# Editing a minibinder against a Maribacter lipoprotein

A strand-borne phenylalanine, offering its aromatic ring among mostly polar neighbours, is the landmark of this binding site. The target is a lipoprotein SmpA/OmlA domain-containing protein from unclassified Maribacter, and its partner is a 73-residue minibinder.

Target sequence: MIFIFYLSCQRESKSKEYIIENEIAYPMSQDQVIKKIGLPDSVSTEDYDTGSFGKRKREIYHYGRHQLIFSHHGIYKGLKSK

Starting design: SAEEEARALEATAPEPYRELVRYALREAKKPGNQLILVRLIARLRAQGMSAEETRWKLYDAIFRLAEREMRAQ

Folding the sequences together gives this model.
Amino acid sequence: MIFIFYLSCQRESKSKEYIIENEIAYPMSQDQVIKKIGLPDSVSTEDYDTGSFGKRKREIYHYGRHQLIFSHHGIYKGLKSK
Amino acid sequence: SAEEEARALEATAPEPYRELVRYALREAKKPGNQLILVRLIARLRAQGMSAEETRWKLYDAIFRLAEREMRAQ
Repeated sequence: MIFIFYLSCQRESKSKEYIIENEIAYPMSQDQVIKKIGLPDSVSTEDYDTGSFGKRKREIYHYGRHQLIFSHHGIYKGLKSK
Repeated sequence: SAEEEARALEATAPEPYRELVRYALREAKKPGNQLILVRLIARLRAQGMSAEETRWKLYDAIFRLAEREMRAQ
């Protein structure tokens, strides 16, 4: 008769989608985002206007249908999802 | 003026802070914005904030000023 004590490892398995929606927030850096959810599937750039600070390029990290938008200095500014 | 306050700060600041001051003057086209950013750098340094954290605060301030400007149109 063997009593096996299974320690119930209640591990919260957090999906990338959960983390994006709940744990990624302004003003996180790109490095902080990567630490939380890993490298993006792809990175794109777009031009945008900062008014008197001029025209700049900003980066968008793609995680499936989620687009994480960063300022030209790499500050997380928001989420756009399809 | 922003240039006068920048010179005063640069006279006593280590190179990482001088780099930030020069950056602020280049990036802000309006004298009022230049003054706001130079005073921010001076204030944060006087509070003992590191140059790297001061840099991040400067970037955030630029974003907020730009966003306010775009909303005002």

All structures and outcomes here are computed predictions, untested by experiment. Each trial edits the best design so far, called the incumbent, and is compared with it.

## Trial 1: K29Y + N33L

Q: What follows from tyrosine in a binder loop and leucine in helix 3?

A: Computed binding goes down sharply, and the starting design stays. Binder Lys29 grazes target Ser52 and Asn33 rests on target Phe53, but the variant cannot be placed reliably. Either edit could be responsible.

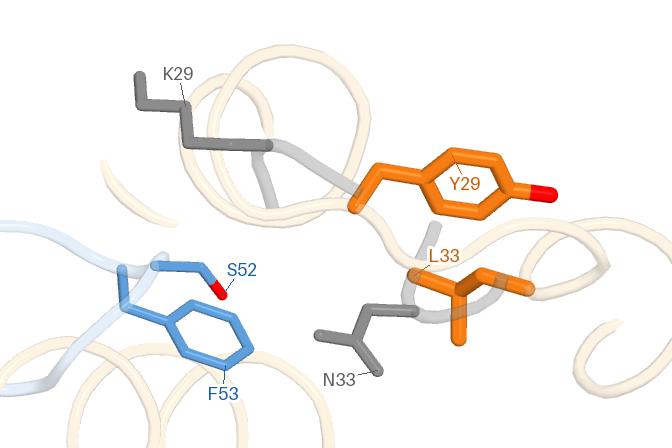
N33L + K29Y beside target Ser52 and Phe53, with old side chains gray, new ones orange and target residues blue. These views use one predicted model apiece and draw its polar contacts as dashes; the text goes by what most predictions agree on, which may be fewer bonds.

## Trial 2: Y23L + A28W + E69P

Q: How does the binder fare with leucine in helix 2, tryptophan in the following loop and proline in helix 4?

A: The set is predicted to be severely damaging and is dropped. In the incumbent, Tyr23 hydrogen-bonds to target His73, Ala28 touches target Phe53, and Glu69 hydrogen-bonds to the side chain and backbone of target Ser52. No dependable complex emerges. Lost hydrogen bonds, crowding by tryptophan and a helix distorted by proline are all plausible causes.

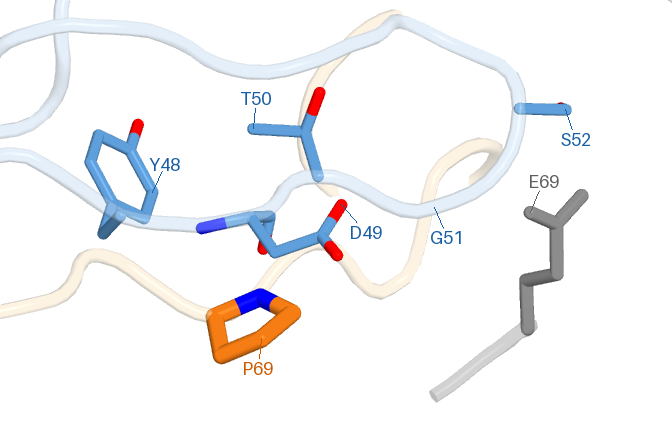
E69P near target Thr50, Gly51 and Ser52.

## Trial 3: Y23N + K30I

Q: What about asparagine in helix 2 with isoleucine in the loop?

A: Computed binding goes far down, leaving the incumbent in place. Binder Tyr23 lies against target His73, and Lys30 against target Ser52. The variant's position is uncertain. Asparagine, like leucine, may lack tyrosine's reach, though neither is tested alone.

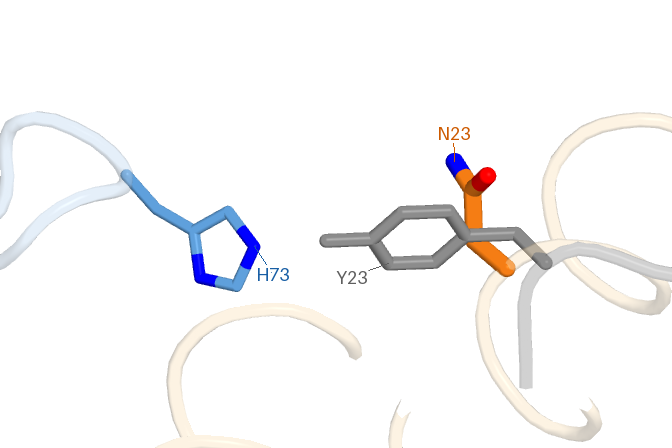
Y23N beside target His73.

## Trial 4: I62V + E69L

Q: What happens when helix 4 takes a valine and a leucine?

A: Heavy damage is predicted, so the pair is discarded. Binder Ile62 contacts target Phe53 and His73, while Glu69 lies along target Gly51 and Ser52. The variant has no trustworthy fit, perhaps because valine fills less space or because leucine's side chain cannot hydrogen-bond.

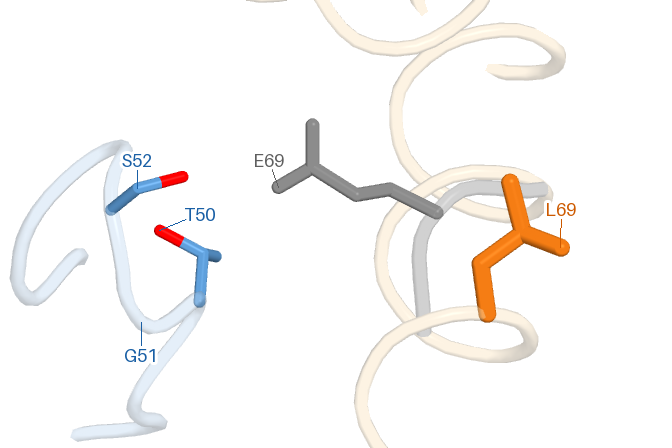
E69L with target Thr50, Gly51 and Ser52.

## Trial 5: E27Q + Y59F + F63W

Q: What comes of neutralizing a helix 2 acid and changing two helix 4 rings?

A: Computed binding drops steeply, and the incumbent stands. Its Glu27 forms a salt bridge with target Arg56, Tyr59 leans on target His73, and Phe63 meets target Tyr26 and Lys77. The edits remove a charge, remove a hydroxyl and enlarge a ring. Their effects cannot be separated, and the new contacts are unresolved.

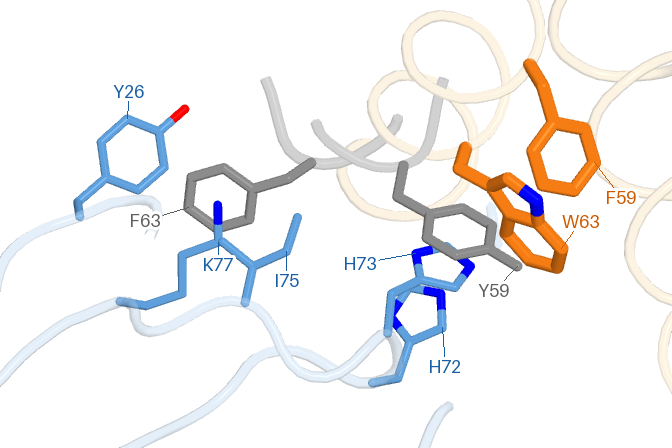
F63W + Y59F near target Tyr26, His73 and Lys77.

## Trial 6: D60Q

Q: How does glutamine compare with aspartate at this helix 4 position?

A: In this design it is predicted to be highly damaging and is not kept. Binder Asp60 hydrogen-bonds to target Tyr26 and pairs with the charge of target Lys77. The variant finds no convincing placement, suggesting that the starting design depends on a negative charge that glutamine lacks.

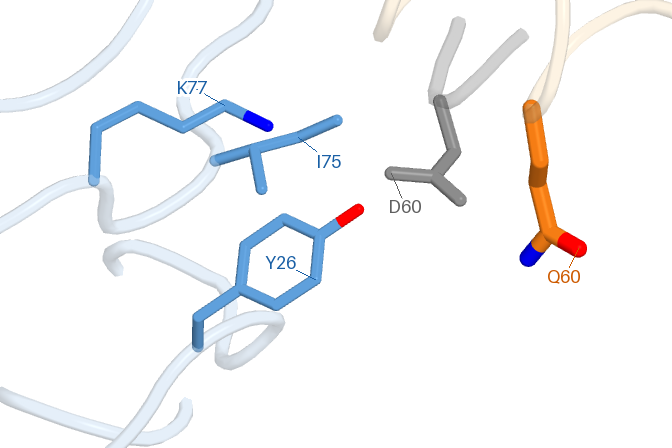
D60Q beside target Tyr26, Ile75 and Lys77.

## Trial 7: E27D + A28L + K30L

Q: What is the effect of a shorter helix 2 acid and two loop leucines?

A: Computed binding goes down greatly, so the starting design remains. The original binder residues meet target Arg56, Phe53 and Ser52, respectively, and their replacements cannot be located with confidence. Aspartate may fall short of the arginine, or the leucines may fit poorly.

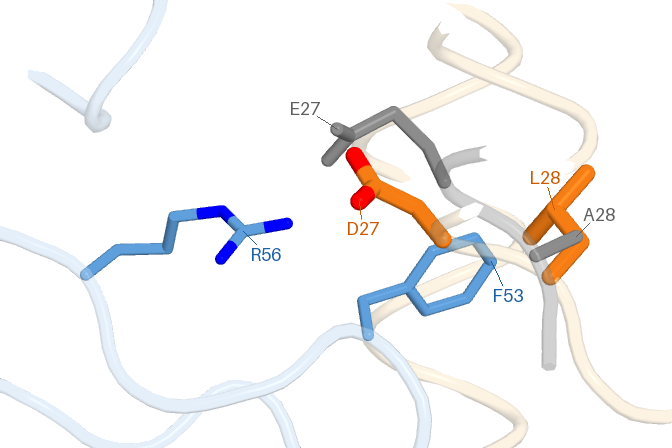
E27D + A28L near target Phe53 and Arg56.

## Trial 8: N33D + R68E

Q: What happens when helices 3 and 4 each take an acid?

A: Computed binding goes up, and this variant becomes the incumbent. Binder Asp33 rests on target Phe53 as asparagine does, and position 68 makes no lasting contact before or after. The contacts do not explain the gain. A more negative binder might suit a site bearing arginine and lysine.

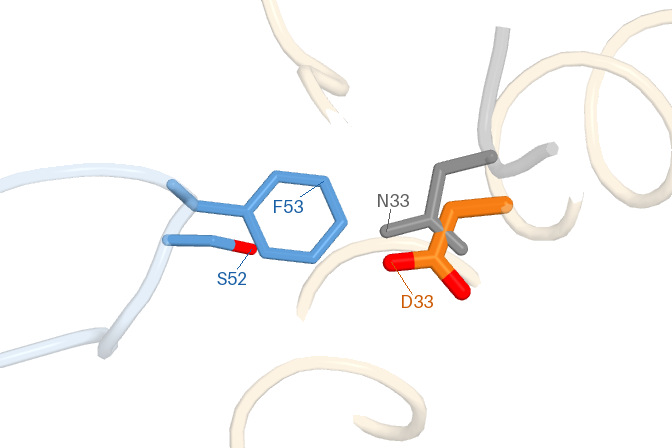
N33D beside target Ser52 and Phe53.

## Trial 9: D60Q

Q: How does this helix 4 edit fare in a binder carrying Asp33 and Glu68?

A: It is now predicted to be advantageous and is carried forward. Before the edit, binder Asp60 hydrogen-bonds to target Tyr26 but no longer bridges to target Lys77. Gln60 instead settles against target Pro27 and Ile75, and binder Phe63 gains contact with target Ser71.

With no salt bridge to lose, the longer, neutral side chain may come at little cost. The contrast with trial 6 shows that edits elsewhere can reverse a substitution's predicted effect.

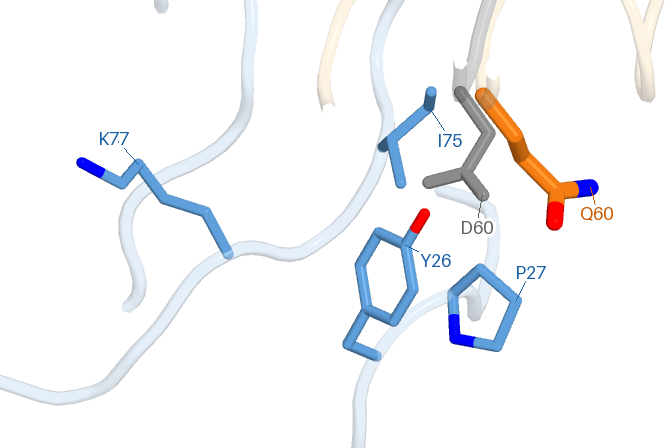
D60Q among target Tyr26, Pro27, Ile75 and Lys77.

## Trial 10: W56H

Q: What does exchanging tryptophan for histidine in helix 4 do?

A: It sends computed binding far down, and tryptophan stays. Binder Trp56 covers target Ser29 and Ile75, whereas the histidine variant has no reliable docking position. The smaller, more polar ring probably cannot replace that broad surface against the isoleucine.

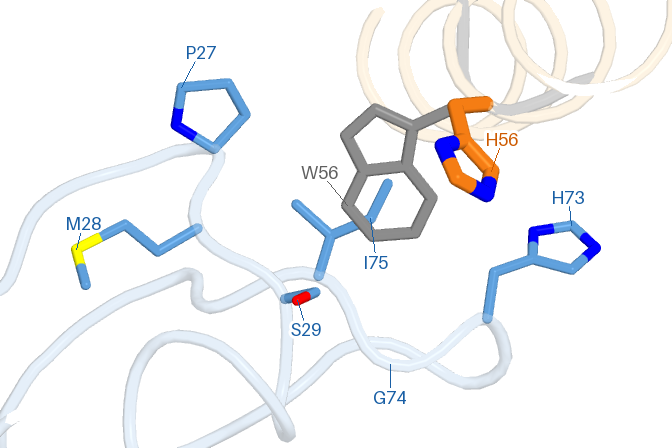
W56H near target Pro27, Ser29 and Ile75.

## Trial 11: F63E

Q: What if an acid replaces the phenylalanine of helix 4?

A: The edit is predicted to be tolerated, with too little change to displace the incumbent. Binder Phe63 lies against target Tyr26, Ser71 and Lys77. Glu63 hydrogen-bonds to target Ser71 and His73, touches Ile75 and forms a salt bridge with Lys77. Binder Trp56 also gains a hydrogen bond to the backbone of target Pro27. These bonds may just offset the lost ring packing and the cost of stripping water from a charge.

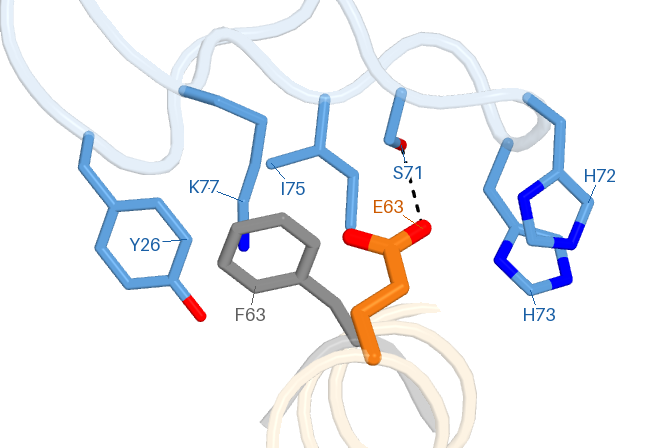
F63E among target Tyr26, Ser71, His73 and Lys77.

## Trial 12: F63E + R64Q + A66Q

Q: What results when that glutamate comes with two glutamines in the same helix?

A: Computed binding goes up, and all three edits enter the incumbent. Binder Glu63 again trades ring packing for bonds to target Ser71, His73 and Lys77. Gln66 keeps alanine's contacts with target Thr50 and Phe53 and adds a hydrogen bond to target His72. Binder Arg64 brushes target Tyr26, while Gln64 has no stable partner.

Elsewhere, binder Trp56 gains its bond to the target Pro27 backbone, and Asp33 eases away from target Phe53. Since F63E alone is neutral, the gain seems to need at least one glutamine. Gln66 is the likelier contributor, but it is not isolated.

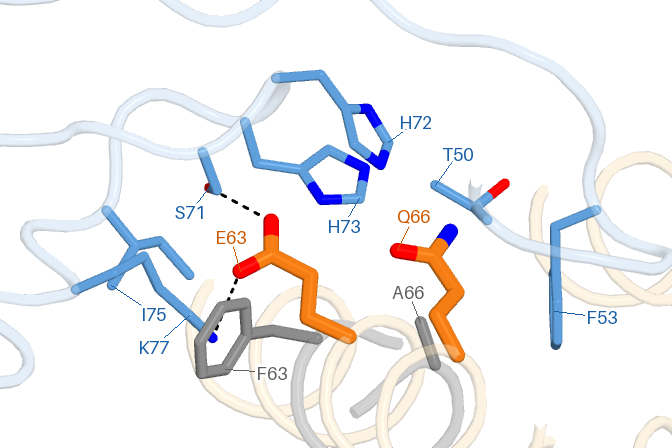
F63E + A66Q with target Thr50, Phe53, Ser71, His72, His73 and Lys77.

## Trial 13: E63A

Q: How does the binder respond to alanine at this helix 4 position?

A: The edit is predicted to be damaging, so glutamate is retained. Binder Ala63 only skims target Ile75 and Lys77, giving up the salt bridge and the hydrogen bonds to target Ser71 and His73. A methyl group apparently replaces neither glutamate's polar bonds nor phenylalanine's packing.

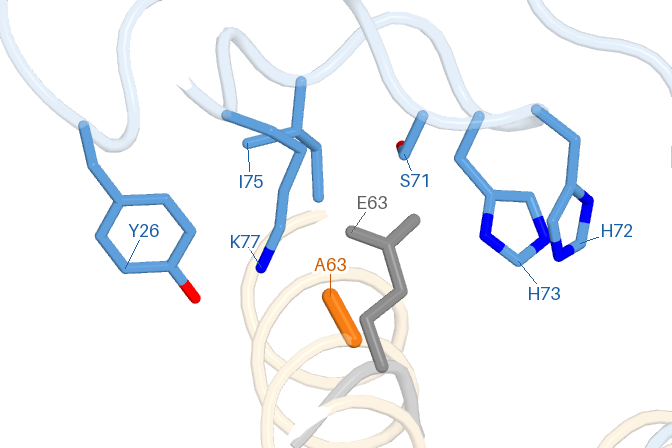
E63A near target Ser71, His73, Ile75 and Lys77.

## Trial 14: K29R + D33E + E63R

Q: What do arginines in the loop and helix 4 do alongside a longer helix 3 acid?

A: Computed binding plunges, and none is kept. Binder Lys29 and Asp33 have only glancing contact with target Ser52 and Phe53, respectively, whereas Glu63 pairs with target Lys77. No credible arrangement is found for the variant. Charge reversal at 63 is the natural suspect, although this trial cannot single it out.

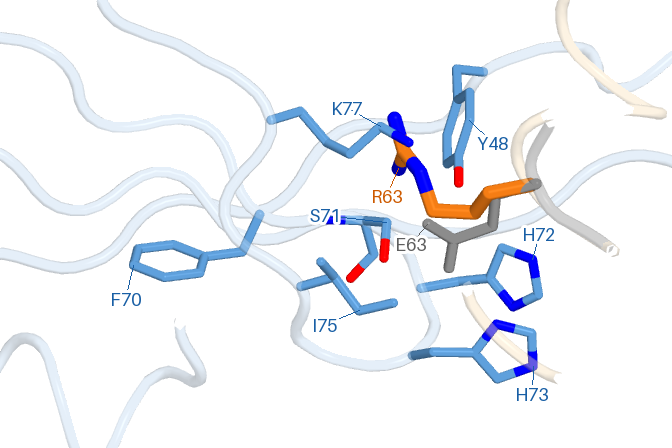
E63R near target Ser71, His73 and Lys77.

## Trial 15: Q66E

Q: What changes when this helix 4 amide becomes an acid?

A: Computed binding holds about level, and the incumbent keeps Gln66. Binder Glu66 preserves the contacts with target Thr50, Phe53 and His72 and adds a salt bridge to target Arg56. Binder Asp33 returns to target Phe53, and Met70 shifts from target Asp49 to Tyr48. The new bridge may add little because binder Glu27 already pairs with that arginine.

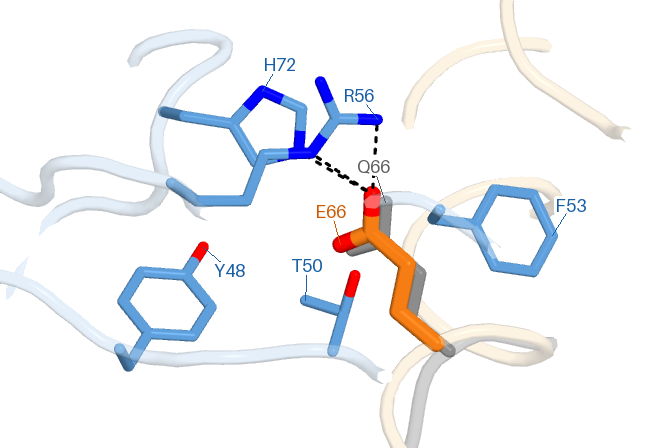
Q66E among target Thr50, Phe53, Arg56 and His72.

## Trial 16: E27M + E63H

Q: What if methionine and histidine replace glutamates in helices 2 and 4?

A: The pair is predicted to be strongly damaging and is set aside. Binder Glu27 and Glu63 form salt bridges with target Arg56 and Lys77, respectively. Neither replacement is negative, which may explain why the variant has no well-defined position, though each edit's share is unknown.

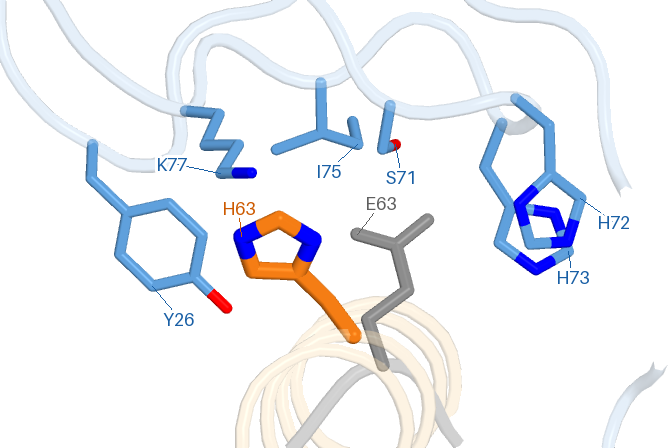
E63H beside target Ser71, His73 and Lys77.

## Trial 17: E63R

Q: What does arginine at this helix 4 position do on its own?

A: Computed binding goes down drastically, and the incumbent is unchanged. Binder Glu63 engages target Ser71, His73 and Lys77, but the arginine variant yields no reliable complex. A long, positive side chain probably repels the lysine or crowds the site. This edit alone suffices for a loss like that in trial 14.

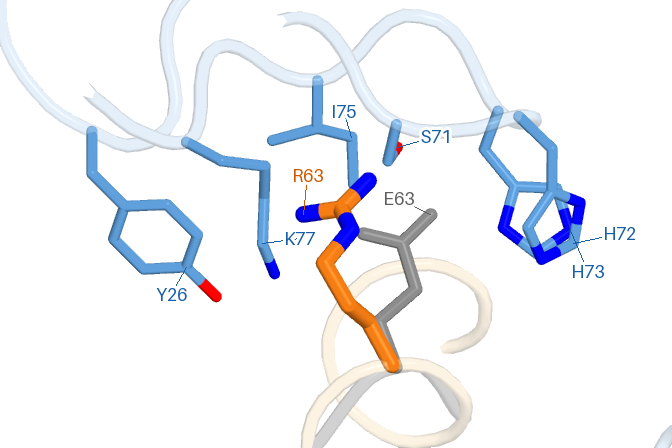
E63R among target Tyr26, Ser71, His73 and Lys77.

## The resulting design and what the target wants

The best design comes from trial 12 and carries N33D + D60Q + F63E + R64Q + A66Q + R68E. Its computed binding is far above that of the start, and its interface is predicted with confidence.

Final design: SAEEEARALEATAPEPYRELVRYALREAKKPGDQLILVRLIARLRAQGMSAEETRWKLYQAIEQLQEEEMRAQ

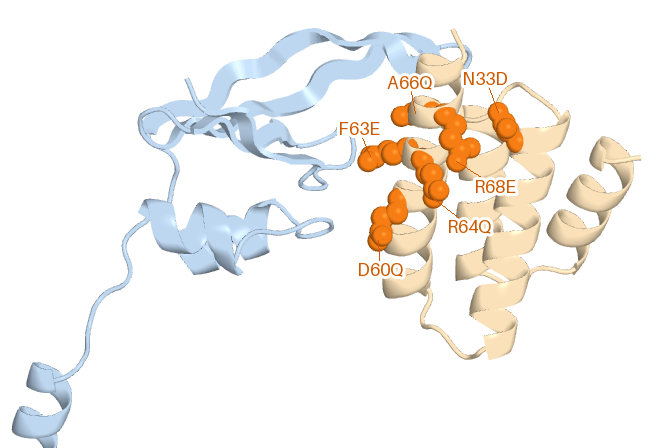
The whole final complex, with the target pale blue, the binder pale orange and side chains that differ from the start as orange spheres.

The predictions favor an interface carried mainly by binder helix 4. A large ring at Trp56 covers target Ser29 and Ile75, while nonpolar Ile62 and Leu65 join the loop's Ala28 around target Phe53. Binder Tyr23 and Tyr59 meet target His73, Glu27 pairs with target Arg56, and Glu69 hydrogen-bonds to target Ser52. Of these, only Trp56 is tested alone, so the other preferences are less certain.

They also favor acids near target Lys77, supplied by binder Glu63 and Glu67, although phenylalanine at 63 does about as well where directly compared. Binder position 66 accepts glutamine or glutamate reaching to target His72. Glutamine at binder position 60 is favored with N33D + R68E present, and aspartate without them.

The predictions disfavor histidine at binder position 56 and alanine or especially arginine at 63. They also argue against combined edits that disturb the polar contacts of binder Tyr23, Glu27 or Glu69.